User: The target is the ribosomal protein L18e/L15P domain-containing protein from Lotus japonicus.

Target sequence: MTLMKRYVLRLFTSLKYITANVVDRNNGRIVATSSTVEHAMKESLECGRSCNAKAAAIVGEVLARRLKVEGLNEGEGRGIHVNVKKEVEKKGFKNQTKIWAVVNALKNNGVKLVLDDEDDTNSSWPNS

Starting nanobody, numbered sequentially along the chain: EVQLQESGGGLVQAGGSLRLSCAASGSTSSIRSMGWYRQAPGKQREVVAVITRGGFTLYVDSVKGRFTISRDNAKNTVYLQMNSLKPEDTAVYYCNVLSRSRGYSEEWGKGTLVTVSS

Here is the predicted structure of the unmutated complex.
């Protein structure tokens, strides 16, 4: 089965880390990942008291490079989907700064992102 | 395919306000989100605000409480009301449309310059 939203971006954060995963919804596998907890990245980042927008941007830049290596930076023509409403509601993303740092880094490094929400029931734009 | 027409940029003193407009035409039923991005000299383009098809709005933290994204369904137009402007808001502002029919489509406006003087 080929899904319209095959490749999806999932974000996780706490005060001490940021992780960004791209998941293939066909099989549930993570096809690319980037995280501040990786040894090389952890030593170059200062997430001592909290991970900030700079750390999130580096996570995004690294993820973009890994997606290009996998040939998935355009999601095989579908783009990589992110449900921004759902991501903002996750713990640690309320202020949106980290989400946007990751999103900007991905878009600026050749990743085709589709910014969407869970309510995909309307075909008309904009809804009145 | 969606075409974009931006307007509303200009020069304003710190503390002032501007309203940017972005009119969309063409196949607007396929739009998933519209938004505003900005690029300051020597910096990469960054998100400012996004409004999704379901009406969910998102803002970068530095503009929350000062900027408001909204839409006018009758005109297929998205607005960015920018209040309490700061010199740090100086940038070229770009309208962005993300669409999905069979596949991914992204359209950018030409950009409109906003200059905030102290």
């Amino acid at each position: 089965m080929t899904l319209m939203k095959r490749y999806v971006l999932r974000l996780f954060t706490s005060l001490k880390y940021i992780t960004a995963n791209v998941v293939d919804r066909n099989n549930g596998r993570i096809v690319a990942t980037s995280s501040t907890v990786e040894h090389a990245m952890k030593e170059s980042l200062e997430c001592g008291r909290s991970c900030n927008a700079k750390a999130a941007a580096i996570v995004g830049e690294v993820l973009a490079r890994r997606l290009k290596v996998e040939g998935l930076n355009e999601g095989e023509g579908r783009g990589i989907h992110v449900n921004v409403k759902k991501e903002v509601e996750k713990k640690g993303f309320k202020n949106q700064t980290k989400i946007w740092a990751v999103v900007n880094a991905l878009k600026n490094n050749g990743v085709k992102l589709v910014l969407d929400d869970e309510d995909d029931t309307n075909s008309s734009w904009p809804n009145s | 395919e969606v075409q974009l027409q931006e307007s509303g940029g200009g020069l304003v003193q710190a503390g002032g306000s501007l309203r940017l407009s972005c009119a969309a035409s063409g196949s607007t039923s396929s739009i998933r989100s519209m938004g505003w991005y900005r690029q300051a000299p020597g910096k990469q383009r960054e998100v400012v605000a996004v409004i999704t098809r379901g009406g969910f709005t998102l803002y970068v933290d530095s503009v929350k409480g000062r900027f408001t994204i909204s839409r006018d369904n009758a005109k297929n137009t998205v607005y960015l009301q920018m209040n309490s402007l700061k010199p740090e808001d100086t940038a070229v502002y770009y309208c962005n449309v993300l669409s999905r029919s069979r596949g991914y489509s992204e359209e950018w406006g030409k950009g409109t310059l906003v200059t905030v003087s102290s």

Advisor: All structures and binding outcomes discussed here are computed predictions, not measurements.

User: What happens with I51T in the binder's CDR2, where the isoleucine has no steady contact with the target?

Advisor: It is predicted to weaken binding greatly, and the variant cannot be placed on the target with confidence. Contacts do not explain this. The isoleucine may support the nanobody's own fold, which a smaller, polar threonine would do less well.

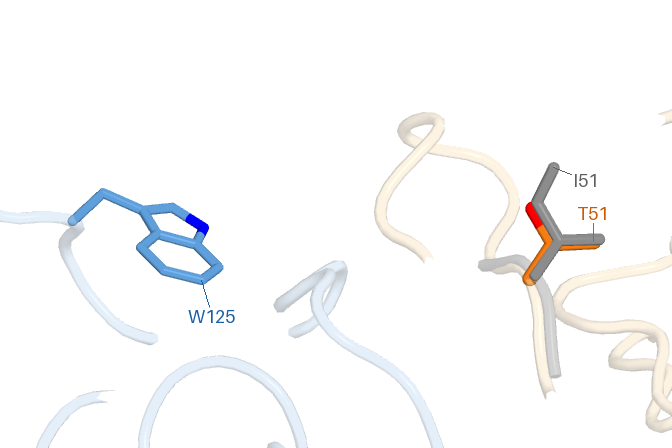
Binder substitution I51T near target W125, with the old side chain in gray, the new one in orange and the target in blue. The close-ups each come from a single predicted structure, whose polar contacts are dashed; a bond that most other predictions lack is treated as absent in the text.

User: In CDR3, Y104 rests against target V114 and forms a backbone hydrogen bond with target G77. How does Y104E fare?

Advisor: The calculation disfavors it. The glutamate lies against target R78, H81 and V114, and its backbone bonds to target K112, while binder S29 and R71 pick up target W125. These additions may not repay the cost of putting a charge beside a hydrophobic valine.

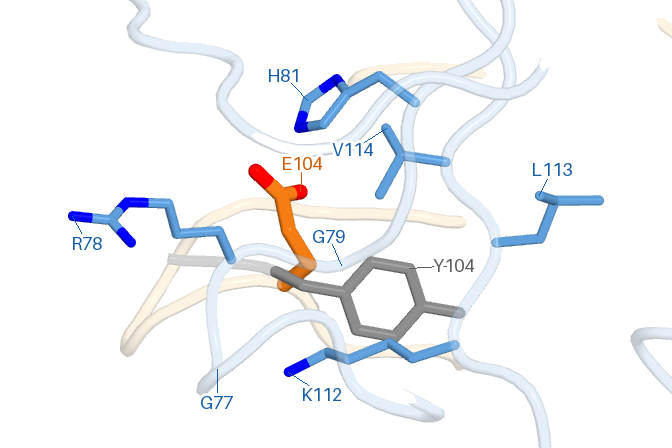
Binder Y104E with target G77, R78, H81, K112 and V114.

User: What about R53W with R102K? Binder R53, in CDR2, only grazes target D117, and R102, in CDR3, only grazes target M4.

Advisor: The pair is predicted to be strongly deleterious, and no reliable binding arrangement emerges. Losing a positive charge near the target's acidic tail could matter, but the two effects cannot be separated.

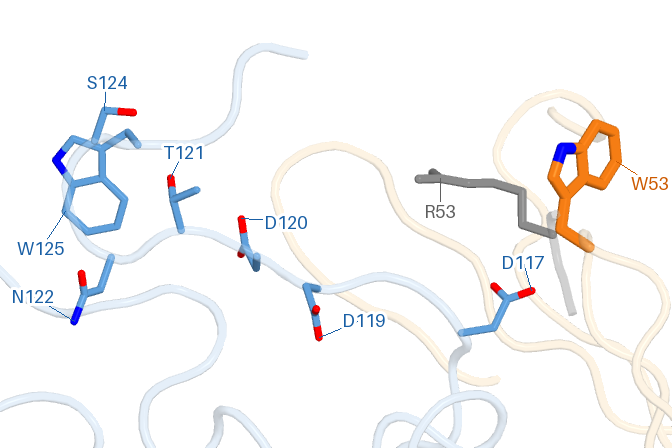
Binder R53W with target D117, D119, D120 and W125.

User: CDR2's L58 sits against target V84, V88, Q96 and W100, while CDR3's S101 brushes target M4. What do L58Y and S101D do together?

Advisor: This variant is predicted to bind more weakly, and its position on the target is uncertain. Tyrosine may be too bulky for the largely hydrophobic patch that leucine occupies, though the aspartate could also contribute.

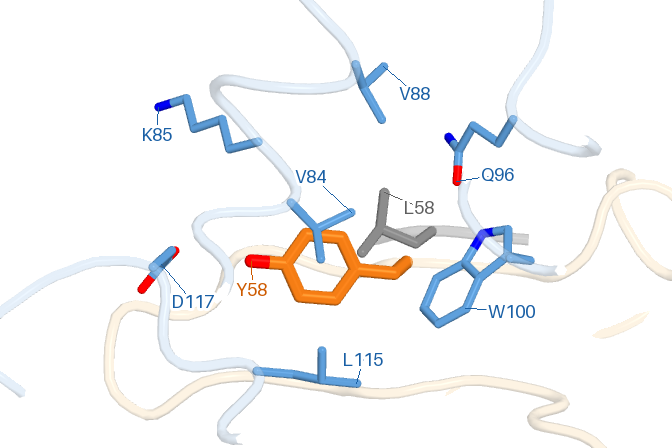
Binder L58Y with target V84, V88, Q96 and W100.

User: And R53Y alone, replacing the arginine that skims target D117?

Advisor: It is predicted to be deleterious, again without a dependable pose. Arginine may offer a longer-range attraction to the acidic stretch around target D117, which a neutral ring cannot supply.

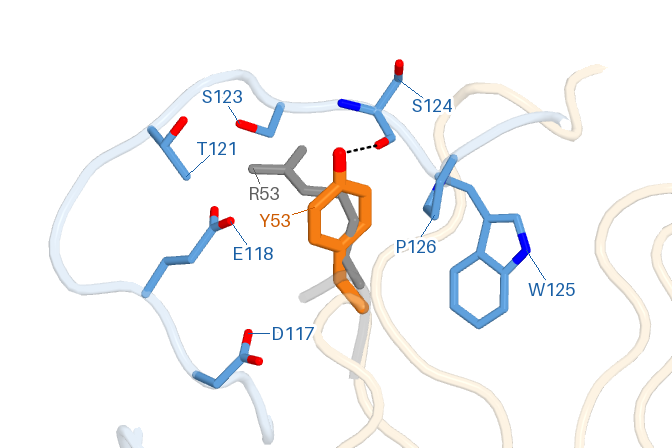
Binder R53Y with target D117, E118 and W125.

User: F56 in CDR2 covers target V84, K85 and V88, next to the patch under binder L58. How does F56T with L58F come out?

Advisor: The calculation strongly disfavors it and finds no convincing placement. Shrinking one side chain while enlarging its neighbor plausibly spoils the fit against this target helix, but neither substitution can be blamed alone.

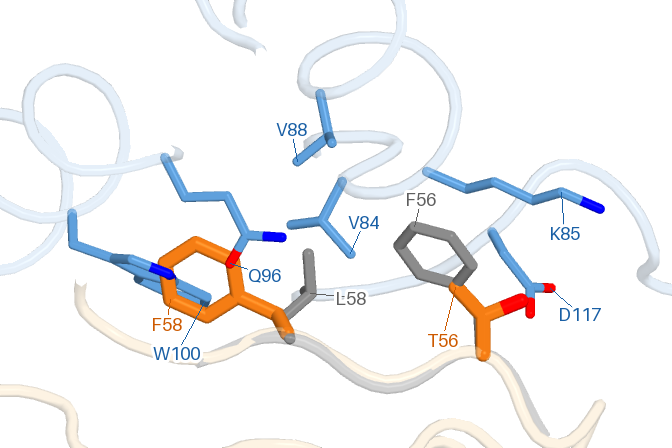
Binder F56T and L58F, overlaid on the earlier design's pose, with target V84, K85, V88, Q96 and W100.

User: What if CDR3 takes L98F and Y104F? Binder L98 lies against target V114 and L115, and Y104 meets target G77 and V114.

Advisor: Together they are predicted to weaken binding. Binder F98 touches target L113 and V114 but not L115, and F104 touches target M4, H81 and V114 without the backbone bond to G77. Binder K64 also loses target Q96. The rings may fit poorly along this strand, although their separate roles are unresolved.

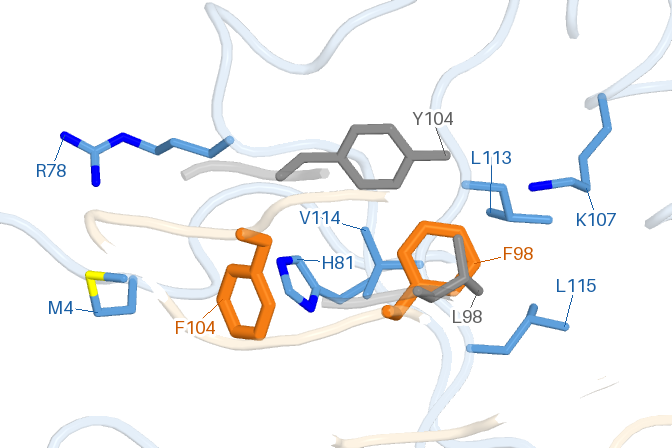
Binder L98F and Y104F with target M4, H81, L113, V114 and L115.

User: How about R53Q, a polar replacement for the arginine that lightly touches target D117?

Advisor: Weaker binding is predicted, even though the glutamine finds a contact with target W125. Tryptophan, tyrosine and glutamine all remove the charge here and all appear in disfavored variants, which suggests that the charge is useful. The starting design remains the incumbent.

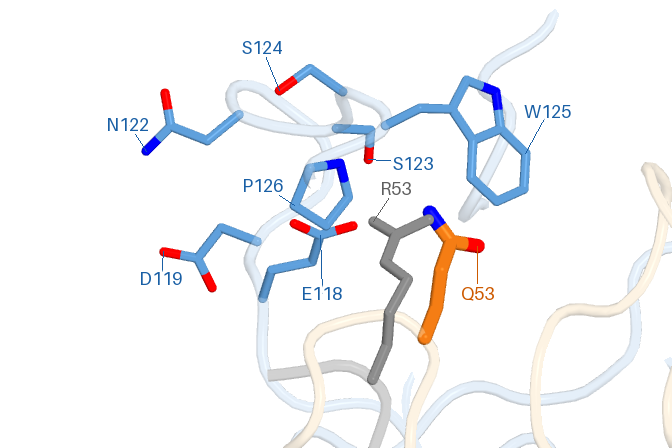
Binder R53Q with target E118, D119 and W125.

User: In CDR3, R100 leans on target M4 and sits near the like charge of target K5, while S101 just reaches M4. What is the effect of R100L with S101D?

Advisor: The pair is predicted to strengthen binding, and this variant becomes the incumbent. The leucine settles against target R78, while the aspartate has no steady partner. Binder R32 gains contact with target V114, and binder K64 loses target Q96. A less positive loop probably suits the neighborhood of target K5 and R78, but neither substitution can claim the credit alone.

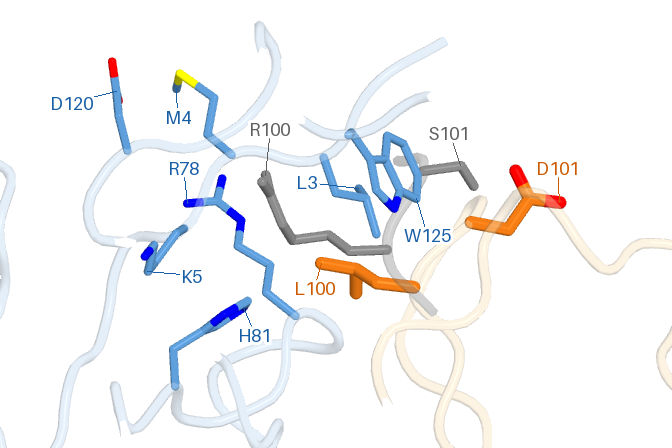
Binder R100L and S101D with target M4, K5 and R78.

User: On that background, what does L98T do to the leucine lying against target V114 and L115?

Advisor: It is favored by the calculation and is carried forward with R100L and S101D. The threonine keeps the contact with target V114, and binder V47 gains contact with target N104. A short, branched side chain with a hydroxyl may suit the exposed backbone of this strand better than leucine or the phenylalanine seen earlier.

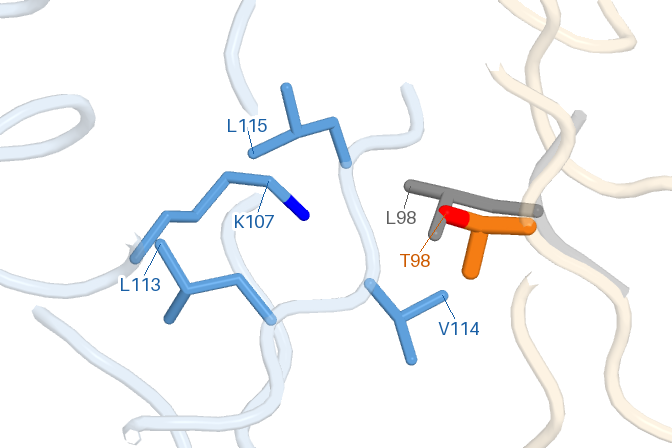
Binder L98T with target K107, L113, V114 and L115.

User: In the incumbent, Y104 touches target R78, G79, K112 and V114 and keeps its backbone bond to target G77. What about Y104G?

Advisor: The variant is predicted to bind more tightly, making it the new incumbent. The glycine backbone hydrogen-bonds to target K112. Binder R32 trades target V114 for closer contact with D116 and a salt bridge to E118, and binder S33 bonds to the backbone of target L115. Binder T52 and F56 lose target D116 and V84, respectively.

Glutamate also bonded to target K112, in an earlier background, so that bond alone is an unlikely explanation. Having no side chain may let the loop and its neighbors settle more comfortably.

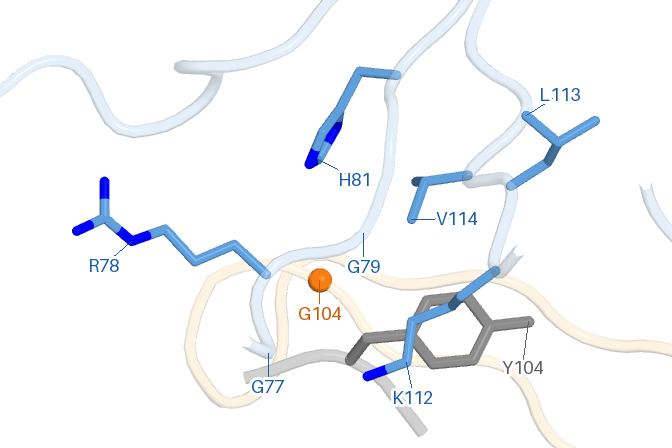
Binder Y104G with target G77, R78, G79, K112 and V114.

User: CDR1's R32 now rests on target D116 and forms salt bridges with D116 and E118. How does R32W compare?

Advisor: A large weakening of binding is predicted, with no trustworthy pose. Tryptophan is bulky and uncharged, so it cannot replace those salt bridges, which is the likely cause.

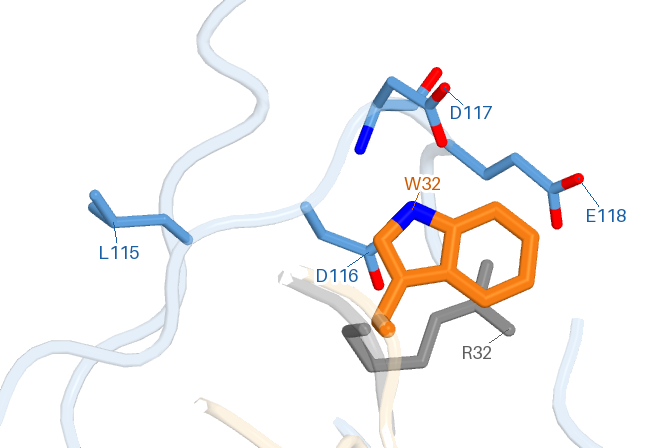
Binder R32W, overlaid on the earlier design's pose, with target D116, D117 and E118.

User: And S99P, at a CDR3 serine that makes only a glancing contact with target V114?

Advisor: It is predicted to be strongly deleterious. The binder shifts, leaving the proline just within reach of target K112. Binder G54 and Y59 lose their backbone bonds to target D117 and Q96, and binder R32 slides from target D116 toward V114. Binder T52 and F56 regain target D116 and V84, evidently without compensating. Proline restricts the backbone and lacks an amide hydrogen, so it may distort CDR3.

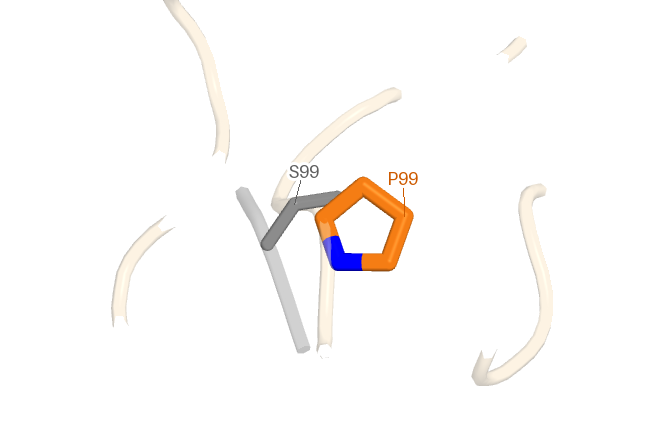
Binder S99P, with the previous binder overlaid on the new pose and no target residue close enough to draw.

User: What about R32K with L58I? Binder R32 pairs with target D116 and E118, and L58 contacts target V84, Q96 and W100.

Advisor: This combination is disfavored by the calculation. The lysine still touches target D116, but its salt bridge is to D120. The isoleucine keeps target V84 and W100 while losing Q96. Binder Y59 also loses its bond to target Q96, and binder W108 leaves target K107. Similar chemistry apparently does not preserve the geometry, though either substitution could be responsible.

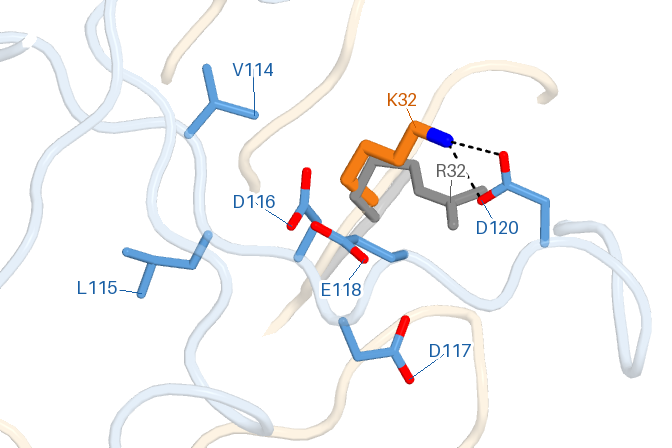
Binder R32K with target D116, E118 and D120.

User: G55 in CDR2 hardly reaches target D117. What does G55R do?

Advisor: It is predicted to be neutral, so the incumbent stays. The arginine has only the same marginal contact with target D117 and forms no salt bridge, probably because it points mostly into solvent.

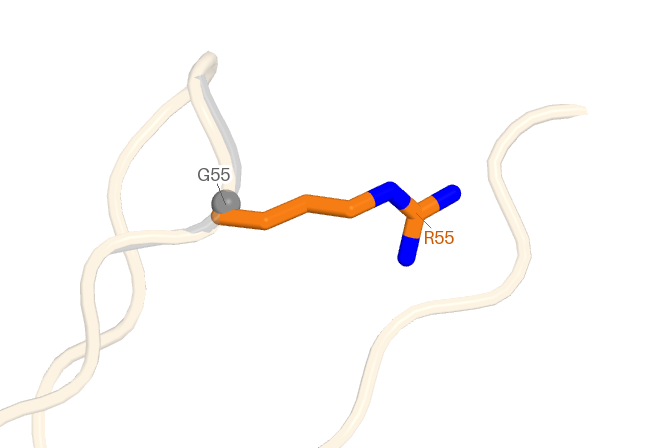
Binder G55R, with no target residue close enough to draw.

User: CDR1's S33 nestles against target L115 and hydrogen-bonds to its backbone. How does S33R fare?

Advisor: The variant is predicted to bind much more weakly, and the model cannot settle on a complex. Serine can bond to the strand at close range, whereas a long arginine probably has no room there, despite the acidic residues nearby.

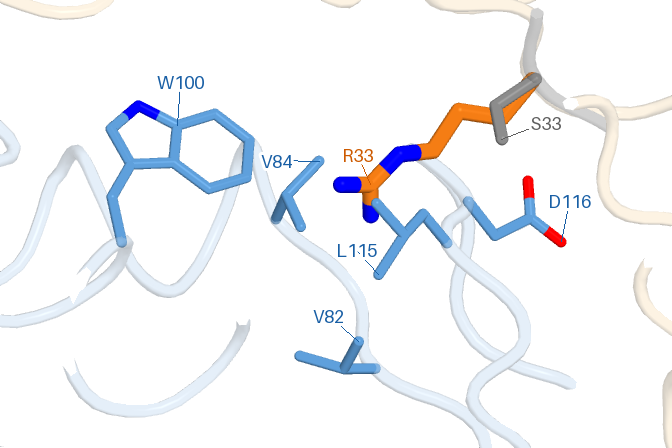
Binder S33R, overlaid on the earlier design's pose, with target V84, W100, L115 and D116.

User: What about N96T, at the base of CDR3, where the asparagine brushes target K107?

Advisor: The substitution is predicted to weaken binding. The threonine has no steady target contact, and binder W108 loses its contact with target K107. The asparagine may help arrange the side chains around that lysine.

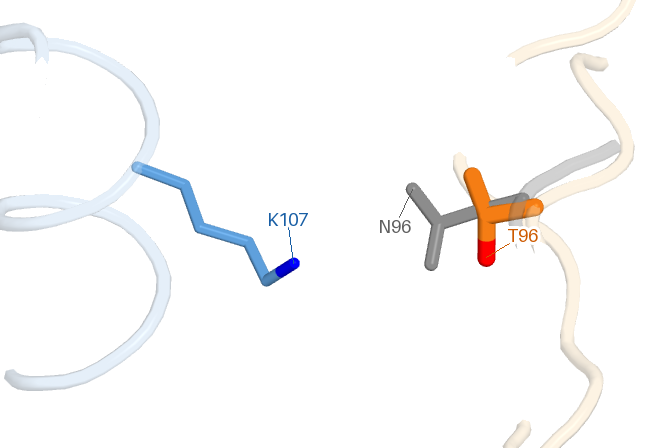
Binder N96T with target K107.

User: Binder F56 lies on target K85 and V88, and E106 in CDR3 forms a salt bridge with target K107. What follows from F56H with E106D?

Advisor: The pair is predicted to be roughly neutral and is not carried forward. The histidine keeps target K85 but loses V88. The aspartate retains the salt bridge and adds a bond to the backbone of target L113. Binder R45 and N96 gain hydrogen bonds to target N108 and K107, respectively, while binder L58 and Y59 both lose target Q96. The gains and losses may simply cancel.

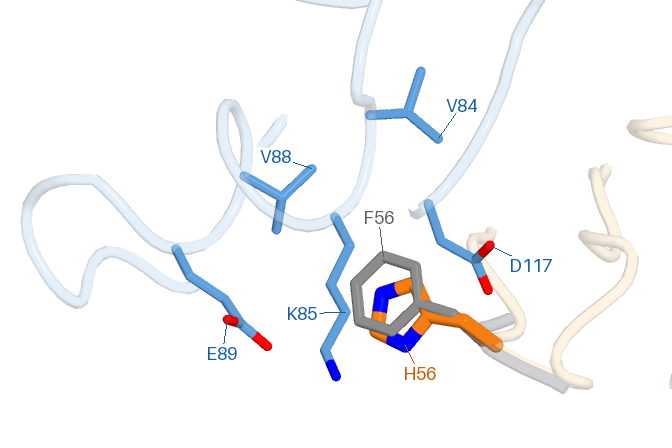
Binder F56H with target V84, K85, V88 and E89.

User: Which design is best overall?

Advisor: The incumbent carrying L98T, R100L, S101D and Y104G, all in CDR3. It is predicted to bind much more tightly than the starting nanobody, and its modelled interface is confident. In this complex, binder T98 also hydrogen-bonds to the backbone of target L115, and the backbone of binder G103 bonds to target H81.

Final sequence: EVQLQESGGGLVQAGGSLRLSCAASGSTSSIRSMGWYRQAPGKQREVVAVITRGGFTLYVDSVKGRFTISRDNAKNTVYLQMNSLKPEDTAVYYCNVTSLDRGGSEEWGKGTLVTVSS

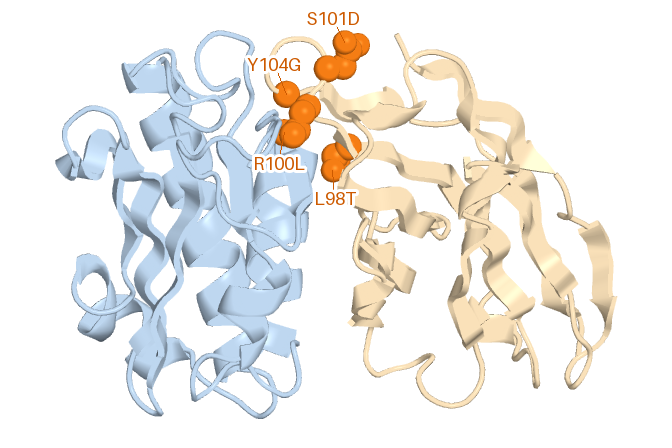
The whole final complex, with the target in pale blue, the binder in pale orange and the side chains that differ from the start as orange spheres.

User: What does this target want from a binder?

Advisor: Along the target strand around V114 and L115, the predictions favor small residues that can approach the backbone: serine at binder position 33, threonine at 98 and glycine at 104. Near target K5 and R78, they favor a less positive CDR3, with L100 and D101 supported only as a pair. The acidic stretch from target D116 onward suits arginine at binder positions 32 and 53, with binder T52 and G54 hydrogen-bonding to target D117.

On the target helices, binder V47, V50, F56 and L58 provide hydrophobic cover around V84, V88 and W100. Every variant replacing binder L58 is disfavored, though each has a second substitution. Target K107 is met by an acidic residue at binder position 106, with framework Y37 and W108 against it and N96 nearby.

The predictions argue against bulk at binder position 33, proline at 99, glutamate at 104 and removing the charge at 32 or 53. They also favor keeping binder I51 and N96, even though these make little or no contact with the target.